**Interviewer:** The starting design is a 93-residue minibinder against RNA pyrophosphohydrolase from Alphaproteobacteria.

Target: MTEKLYRPNVGIMVINKNGKVFAAHRADTREKAWQMPQGGIDGNEEPLDAAKRELFEETGIKSVTLVAESKEWFFYDFPSDVKFISEKKKTFSGQKQKWFLFLFEGKESEIDLDRPHREFNDWHWEDAENMPKLIVEFKKAVYEKVVEEFLPFIDAYRS

Starting binder: MEEEEEEEEEGLSEEEKKLLKEIASIASDIFLEMLYIIYKETKDKEIFRIAVDLYSKFLNKGPKSPEEILEKFEAMIEIVYEELKKKKKKKKK

Folding the sequences together gives this model.
Amino acid sequence: MTEKLYRPNVGIMVINKNGKVFAAHRADTREKAWQMPQGGIDGNEEPLDAAKRELFEETGIKSVTLVAESKEWFFYDFPSDVKFISEKKKTFSGQKQKWFLFLFEGKESEIDLDRPHREFNDWHWEDAENMPKLIVEFKKAVYEKVVEEFLPFIDAYRS
Amino acid sequence: MEEEEEEEEEGLSEEEKKLLKEIASIASDIFLEMLYIIYKETKDKEIFRIAVDLYSKFLNKGPKSPEEILEKFEAMIEIVYEELKKKKKKKKK
């Protein structure tokens, strides 16, 4: 019997000192495609290390302090007609994501989307409650859970 | 006065480092549950912000020993407890 496989992944919420969330626009489309940074966990690296690596690789952001991490992994399935096949030829039904909340401590000039493998082409600070409305439908439930779990921490930084 | 961010490792073996990491992970989960309880019960944003800052420092520096884990939990509990005592004194006056 074959169980569903979920690709190990991290999600990254970055807030500023006013409790607003870093939202980035995907470079591969002109349609509404705002999201929070995310990426796969490599080999045996720890999820927190993957989160810091992916954040830097995608956005240039490194001046952060960890505020919270999600208590559990969040799972979502890809749409039924979509398959993700890894370089090792594994077929994934979806992703399992560990989420990390970081406080941005740098100057906005640190944010640099001109990376060797450009993921994003624009960014802005967004209200956390809006993020589920901005993400693609099949990720919306995970975003709702992430915002709900992190909202108390976000509220600690809101004036 | 805070401890050095670059506090030296204690010369622990790889096995001891792995065990401490596992214990710290469990402690972090408990600490998170405590934060949710405090947020829900106090509704005092200032107290909760202090607790969040303490939790954040725990996450970023990590403990170097089980004793350090215990000390950080005690610090969090004392902060919240003293704030609750202050509120009770204000009510009685």

How does it sit?

**Designer:** Every structure and binding outcome here is computed, with no experiment behind it. The binder's second and third helices cover a target strand, Leu66 to Glu69, and a helical stretch, Glu148 to Tyr157. Binder Leu32, Leu35, Val52 and Tyr55 gather around the target's Phe153, with polar contacts around them. This design is our reference until a candidate improves on it.

**Interviewer:** One candidate changes glutamate 33 to proline and asparagine 60 to phenylalanine. Glu33 forms a salt bridge with target Lys71, while Asn60 rests against target Leu66 and hydrogen-bonds to its backbone. What is the net effect?

**Designer:** A large predicted loss in binding, with no reliable bound arrangement. Proline probably disturbs the second helix, and phenylalanine's side chain cannot make the hydrogen bond. Either could be responsible.

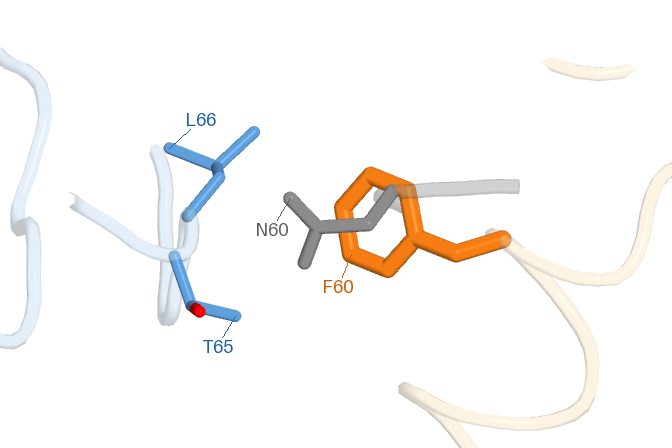
Asparagine 60 to phenylalanine, overlaid on the reference pose near target Thr65 and Leu66, with the old side chain gray, the new one orange and target residues blue. Only one of the repeated predictions is pictured each time, with dashes for its possible hydrogen bonds; only those that persist from model to model count as bonds in the text.

**Interviewer:** Binder Leu32 lies against the target's Lys71 and Phe153. Will changing leucine 32 to aspartate let the binder engage more strongly?

**Designer:** No, far less strongly, by the prediction, and its placement becomes uncertain. A short, charged side chain is probably costly to bury beside an aromatic ring.

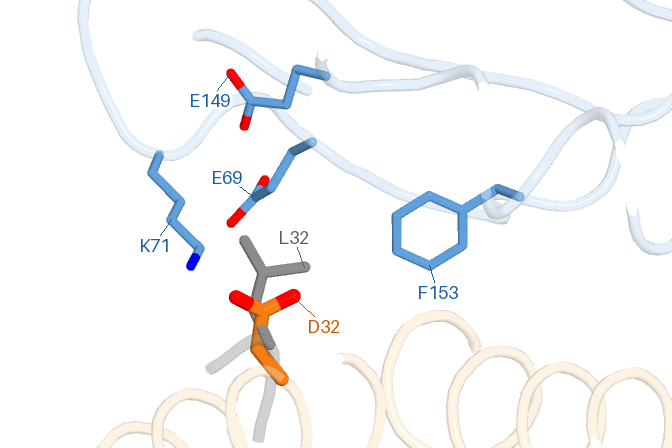
Leucine 32 to aspartate, with target Glu69, Lys71, Glu149 and Phe153.

**Interviewer:** Binder Phe48 covers the target's Pro152 and Ala156. Might changing phenylalanine 48 to lysine make binding poorer?

**Designer:** Yes, much poorer binding is expected, and no dependable complex emerges. In this sequence, lysine apparently fails to make up for the ring's lost packing.

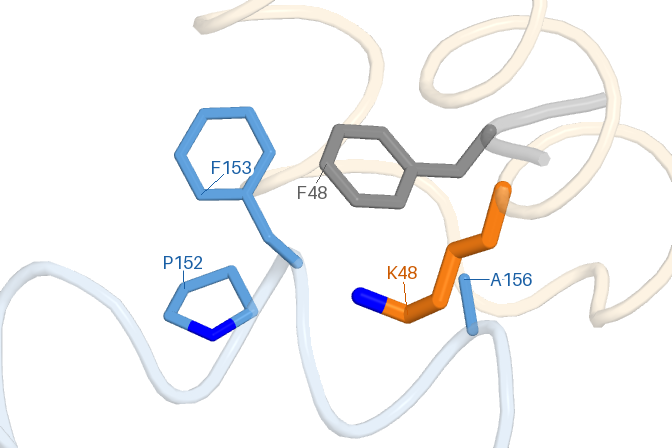
Phenylalanine 48 to lysine, with target Pro152, Phe153 and Ala156.

**Interviewer:** Take glutamate 33 to glutamine, tyrosine 39 to histidine and tyrosine 55 to phenylalanine. On the target, Glu33 pairs with Lys71, Tyr39 touches Pro152 and hydrogen-bonds to Asp155, and Tyr55 meets Ala68 and Phe153. How does binding change overall?

**Designer:** It is predicted to fall sharply, leaving no trustworthy contacts to inspect. The edits look mild, but they remove a charge, shorten a side chain and delete a hydroxyl, and those costs may add up.

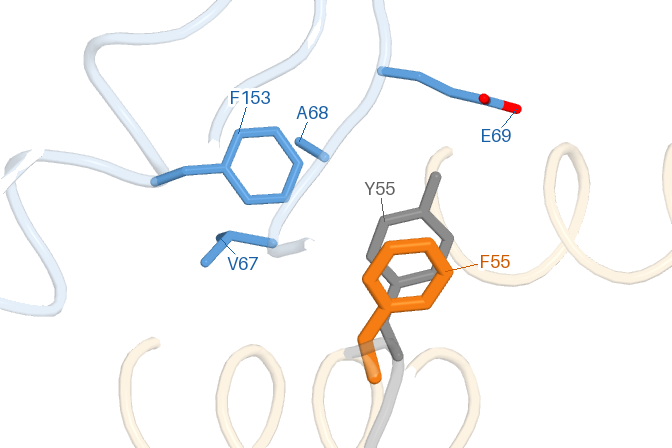
Tyrosine 55 to phenylalanine, overlaid on the reference pose near target Val67, Ala68, Glu69 and Phe153.

**Interviewer:** Suppose glutamate 33 to glutamine comes with lysine 45 to isoleucine and phenylalanine 48 to asparagine. Lys45 only grazes target Asp155 and Ser159, while Glu33 has its salt bridge and Phe48 its packing. Is the hold stronger?

**Designer:** No, it is modelled as far weaker, without a settled position. I suspect the lost charge pair and aromatic surface, though the three effects cannot be separated.

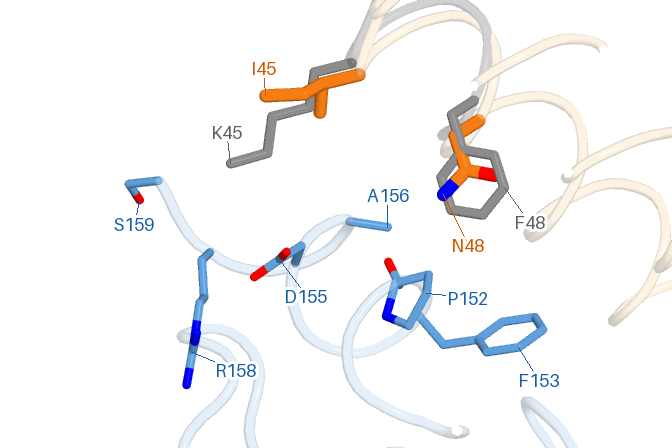
Lysine 45 to isoleucine and phenylalanine 48 to asparagine, overlaid on the reference pose near target Pro152, Asp155, Ala156 and Ser159.

**Interviewer:** Another candidate combines tyrosine 39 to phenylalanine, arginine 49 to serine and tyrosine 55 to histidine. Arg49 leans on target Ala156 and Tyr157, and the tyrosines sit as before. Should we expect poorer binding?

**Designer:** Yes, far poorer in the prediction, with no clear docking. Phenylalanine cannot hydrogen-bond to target Asp155, and serine and histidine offer less nonpolar surface, so each could contribute.

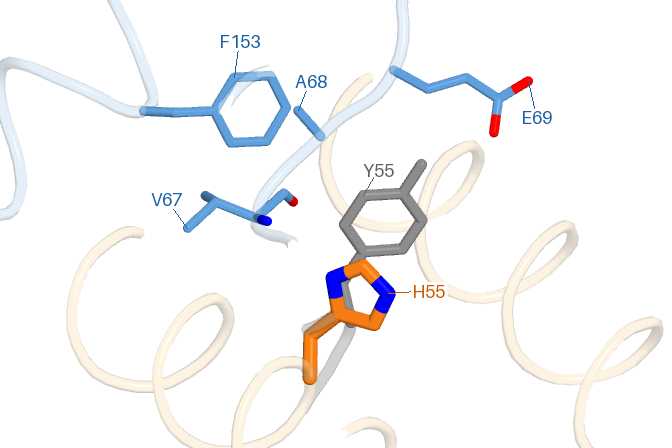
Tyrosine 55 to histidine, with target Val67, Ala68, Glu69 and Phe153.

**Interviewer:** Binder Ser28, on the second helix, has no lasting contact with the target. What is the net effect of serine 28 to glutamine?

**Designer:** A predicted gain in binding. Gln28 hydrogen-bonds to the target's Glu69, probably because its longer side chain spans a gap that serine cannot. This candidate becomes the reference.

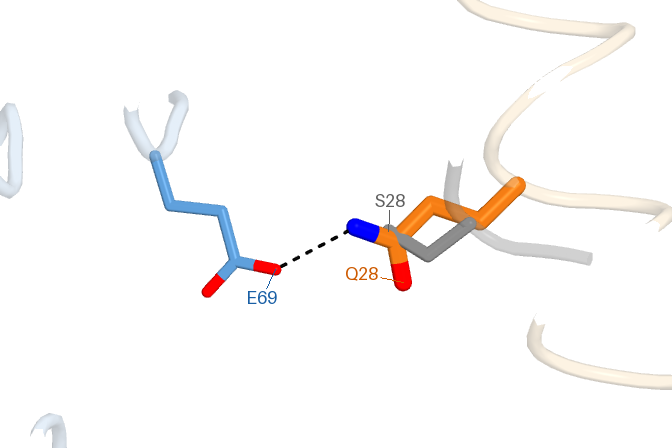
Serine 28 to glutamine, with target Glu69.

**Interviewer:** With Gln28 in place, binder Glu33 still pairs with target Lys71. Will glutamate 33 to tryptophan strengthen engagement?

**Designer:** No, computed binding is much weaker, and the binder finds no convincing seat. This edit stands alone, so the position matters here, perhaps through the lost salt bridge, perhaps through the ring's bulk.

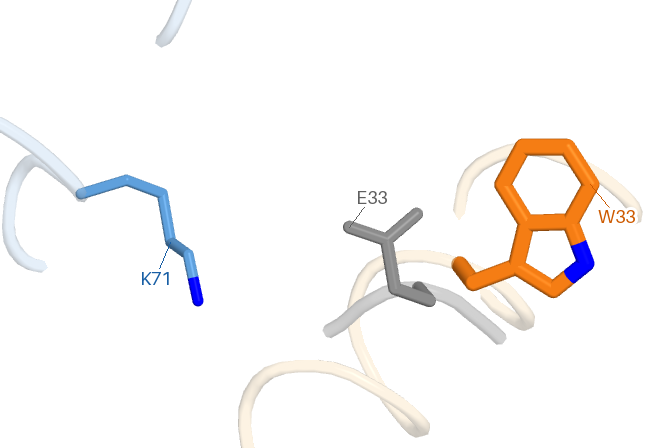
Glutamate 33 to tryptophan, with target Lys71.

**Interviewer:** Consider aspartate 53 to glutamine with asparagine 60 to proline. Asp53 just brushes target Tyr157, and Asn60 bonds to the backbone of target Leu66. Might binding suffer?

**Designer:** Yes, it is expected to suffer badly, with the complex poorly defined. Proline cannot donate a hydrogen bond and may distort the third helix where it meets the target strand.

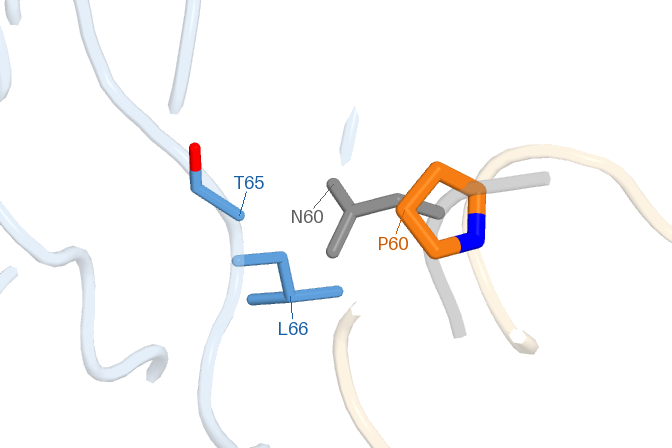
Asparagine 60 to proline, overlaid on the reference pose near target Thr65 and Leu66.

**Interviewer:** From those same contacts, what is the net result of aspartate 53 to arginine with asparagine 60 to proline?

**Designer:** Another large predicted loss, again without a credible placement. The shared proline is the likelier cause, although neither candidate isolates it.

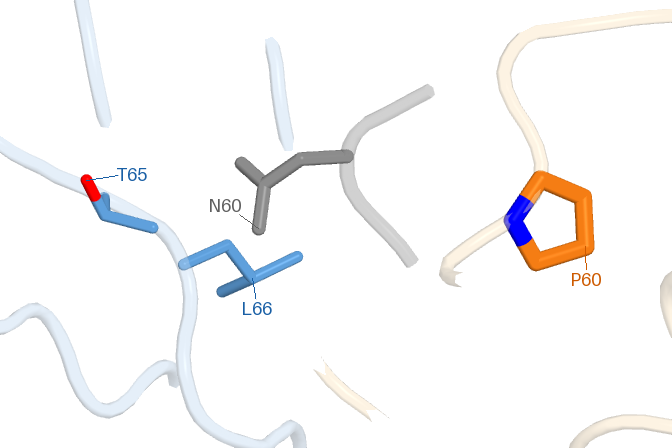
Asparagine 60 to proline in the Arg53 candidate, overlaid on the reference pose near target Thr65 and Leu66.

**Interviewer:** Now glutamate 16 to glutamine and leucine 32 to tyrosine. Glu16 has no regular target partner, and Leu32 in this reference touches target Phe153. Will the binder engage more strongly?

**Designer:** Yes, more strongly, as modelled. Tyr32 keeps the contact with Phe153 and also rests against target Glu149 and hydrogen-bonds to it. Tyrosine seems to suit this spot by preserving nonpolar packing while extending a polar tip. Gln16 still has no partner, so Tyr32 is the likelier contributor, though that is unproven. Both edits enter the reference.

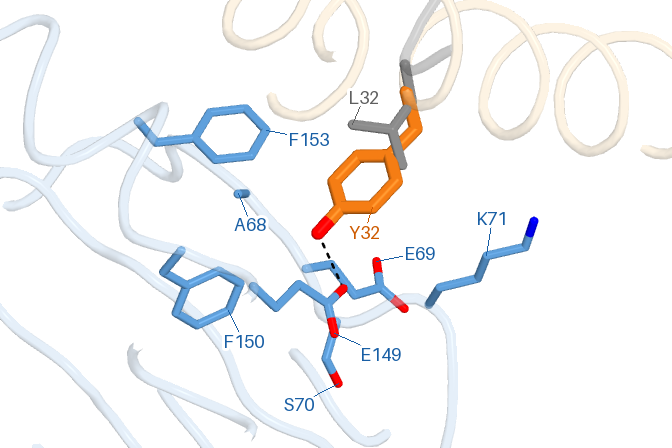
Leucine 32 to tyrosine, with target residues including Lys71, Glu149 and Phe153.

**Interviewer:** What about glutamate 33 to aspartate with tyrosine 39 to glutamate? Glu33 pairs with target Lys71, and Tyr39 meets target Pro152 and Asp155. Might this bind more poorly?

**Designer:** Yes, far poorer binding is expected, and the new contacts are unclear. Aspartate may fall short of Lys71, while glutamate at 39 would bring a negative charge near the acidic Asp155.

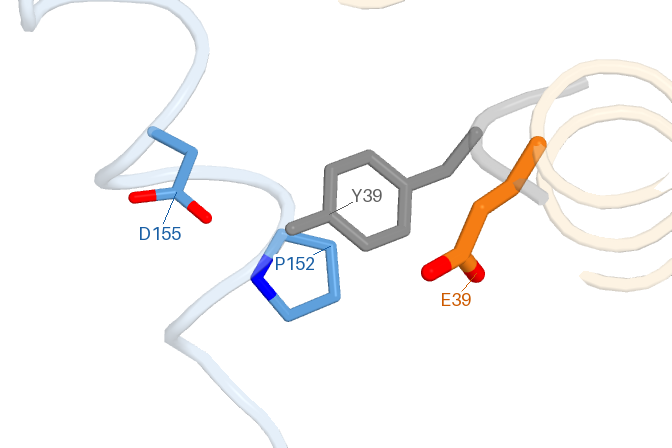
Tyrosine 39 to glutamate, with target Pro152 and Asp155.

**Interviewer:** Binder Leu35 touches target Phe153, and Ser56 hydrogen-bonds to the backbone of target Leu66. Where do leucine 35 to isoleucine and serine 56 to proline leave binding?

**Designer:** Much lower in the prediction, with no well-defined fit. Proline removes the hydroxyl and probably bends the third helix. Isoleucine's different branching could also upset the packing.

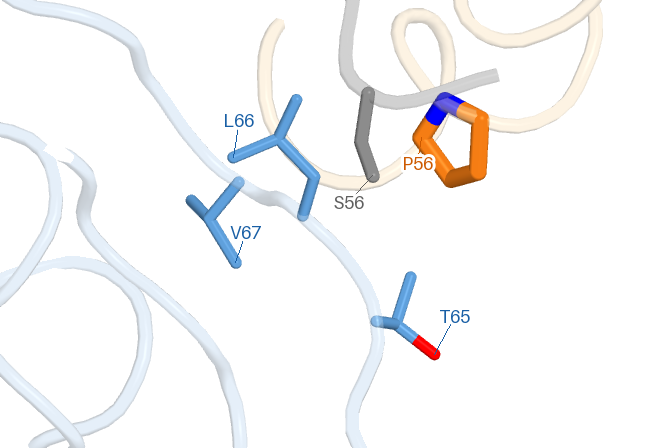
Serine 56 to proline, overlaid on the reference pose near target Thr65, Leu66 and Val67.

**Interviewer:** Binder Tyr39 still lies on target Pro152 and bonds to Asp155. Will tyrosine 39 to alanine, alone, tighten the hold?

**Designer:** No, the predicted hold is far weaker and the orientation uncertain. Alanine gives up both ring and hydroxyl, which suggests that this side chain matters without showing which part matters more.

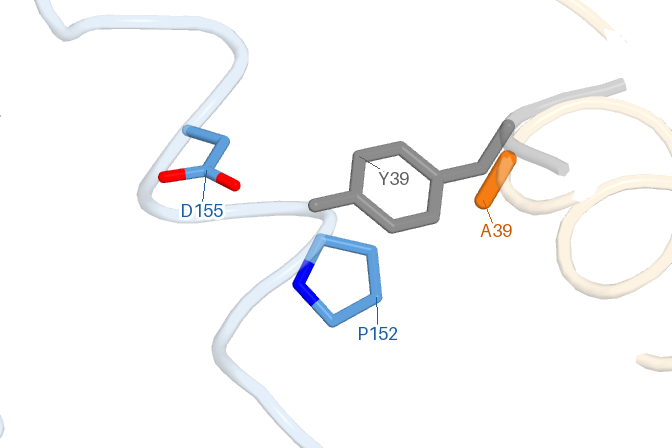
Tyrosine 39 to alanine, overlaid on the reference pose near target Pro152 and Asp155.

**Interviewer:** Binder Ser56 has that bond to target Leu66. Might serine 56 to aspartate weaken binding?

**Designer:** Yes, a steep drop is expected, with no reliable complex. An exposed backbone carbonyl needs a hydrogen-bond donor, which serine has and both aspartate and proline lack. That may explain it, along with the cost of burying a charge.

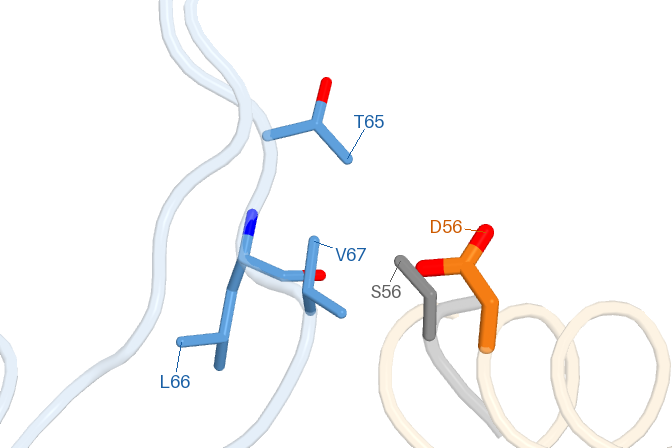
Serine 56 to aspartate, with target Thr65, Leu66 and Val67.

**Interviewer:** Take phenylalanine 31 to leucine, phenylalanine 48 to lysine and isoleucine 77 to alanine. Phe48 covers target Pro152 and Ala156. Phe31, on the second helix, and Ile77, on the fourth, make no consistent target contact. What is the net effect?

**Designer:** A predicted gain, and all three edits join the reference. Lys48 forms a salt bridge with target Asp155 and lies against Ala156. Elsewhere, binder Asp29 now touches target Lys71, Tyr39 reaches target Leu151, and Tyr32 shifts its hydrogen bond to the backbone of target Glu149. Binder Tyr36 loses its bond to that backbone, and Tyr39 its bond to Asp155.

The same lysine, placed alone in the starting design, gives a large predicted loss. Perhaps the smaller residues at 31 and 77 let the helices settle differently, or the edits already carried forward steady the interface. The contacts do not settle which.

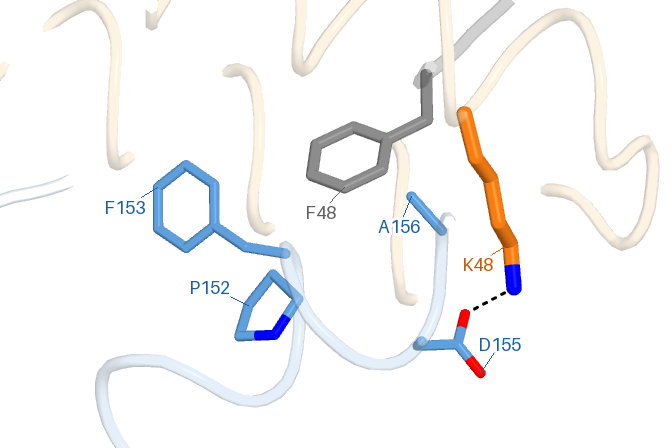
Phenylalanine 48 to lysine, with target Pro152, Phe153, Asp155 and Ala156.

**Interviewer:** Which design is best overall?

**Designer:** This one, carrying Gln16, Gln28, Leu31, Tyr32, Lys48 and Ala77. It is predicted to bind far better than the start, with a confidently modelled interface.

Final binder: MEEEEEEEEEGLSEEQKKLLKEIASIAQDILYEMLYIIYKETKDKEIKRIAVDLYSKFLNKGPKSPEEILEKFEAMAEIVYEELKKKKKKKKK

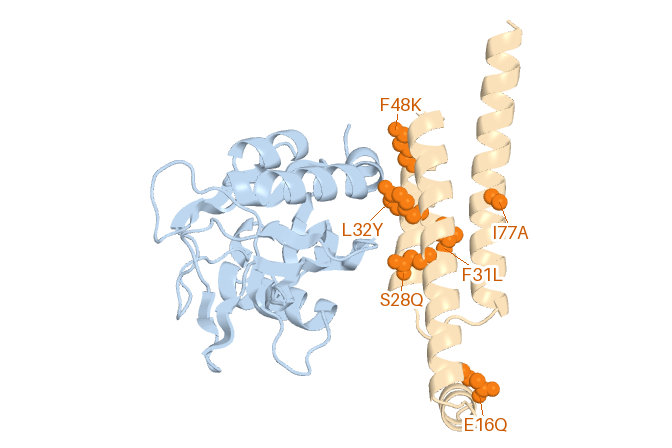
The whole final complex, with the target pale blue, the binder pale orange and side chains that differ from the start as orange spheres.

**Interviewer:** So what does this target want from a binder?

**Designer:** The predictions favor nonpolar packing around target Phe153, supplied by binder Tyr32, Leu35, Val52 and Tyr55, with the rings of Tyr36 and Tyr39 over target Pro152. Along the target strand, they favor binder Leu59 for packing and neutral polar side chains, Ser56 and Asn60, for bonds to the backbone.

Around that core, they favor side chains long enough to reach the target's acidic residues: Gln28 to Glu69, Tyr32 to Glu149 and, in a suitable background, Lys48 to Asp155. Binder Glu33 seems worth keeping, since every candidate replacing it fares far worse, although its salt bridge is not among the final design's main contacts.

They argue against proline in the contacting helices, aspartate at binder positions 32 or 56, and trimming away Tyr39.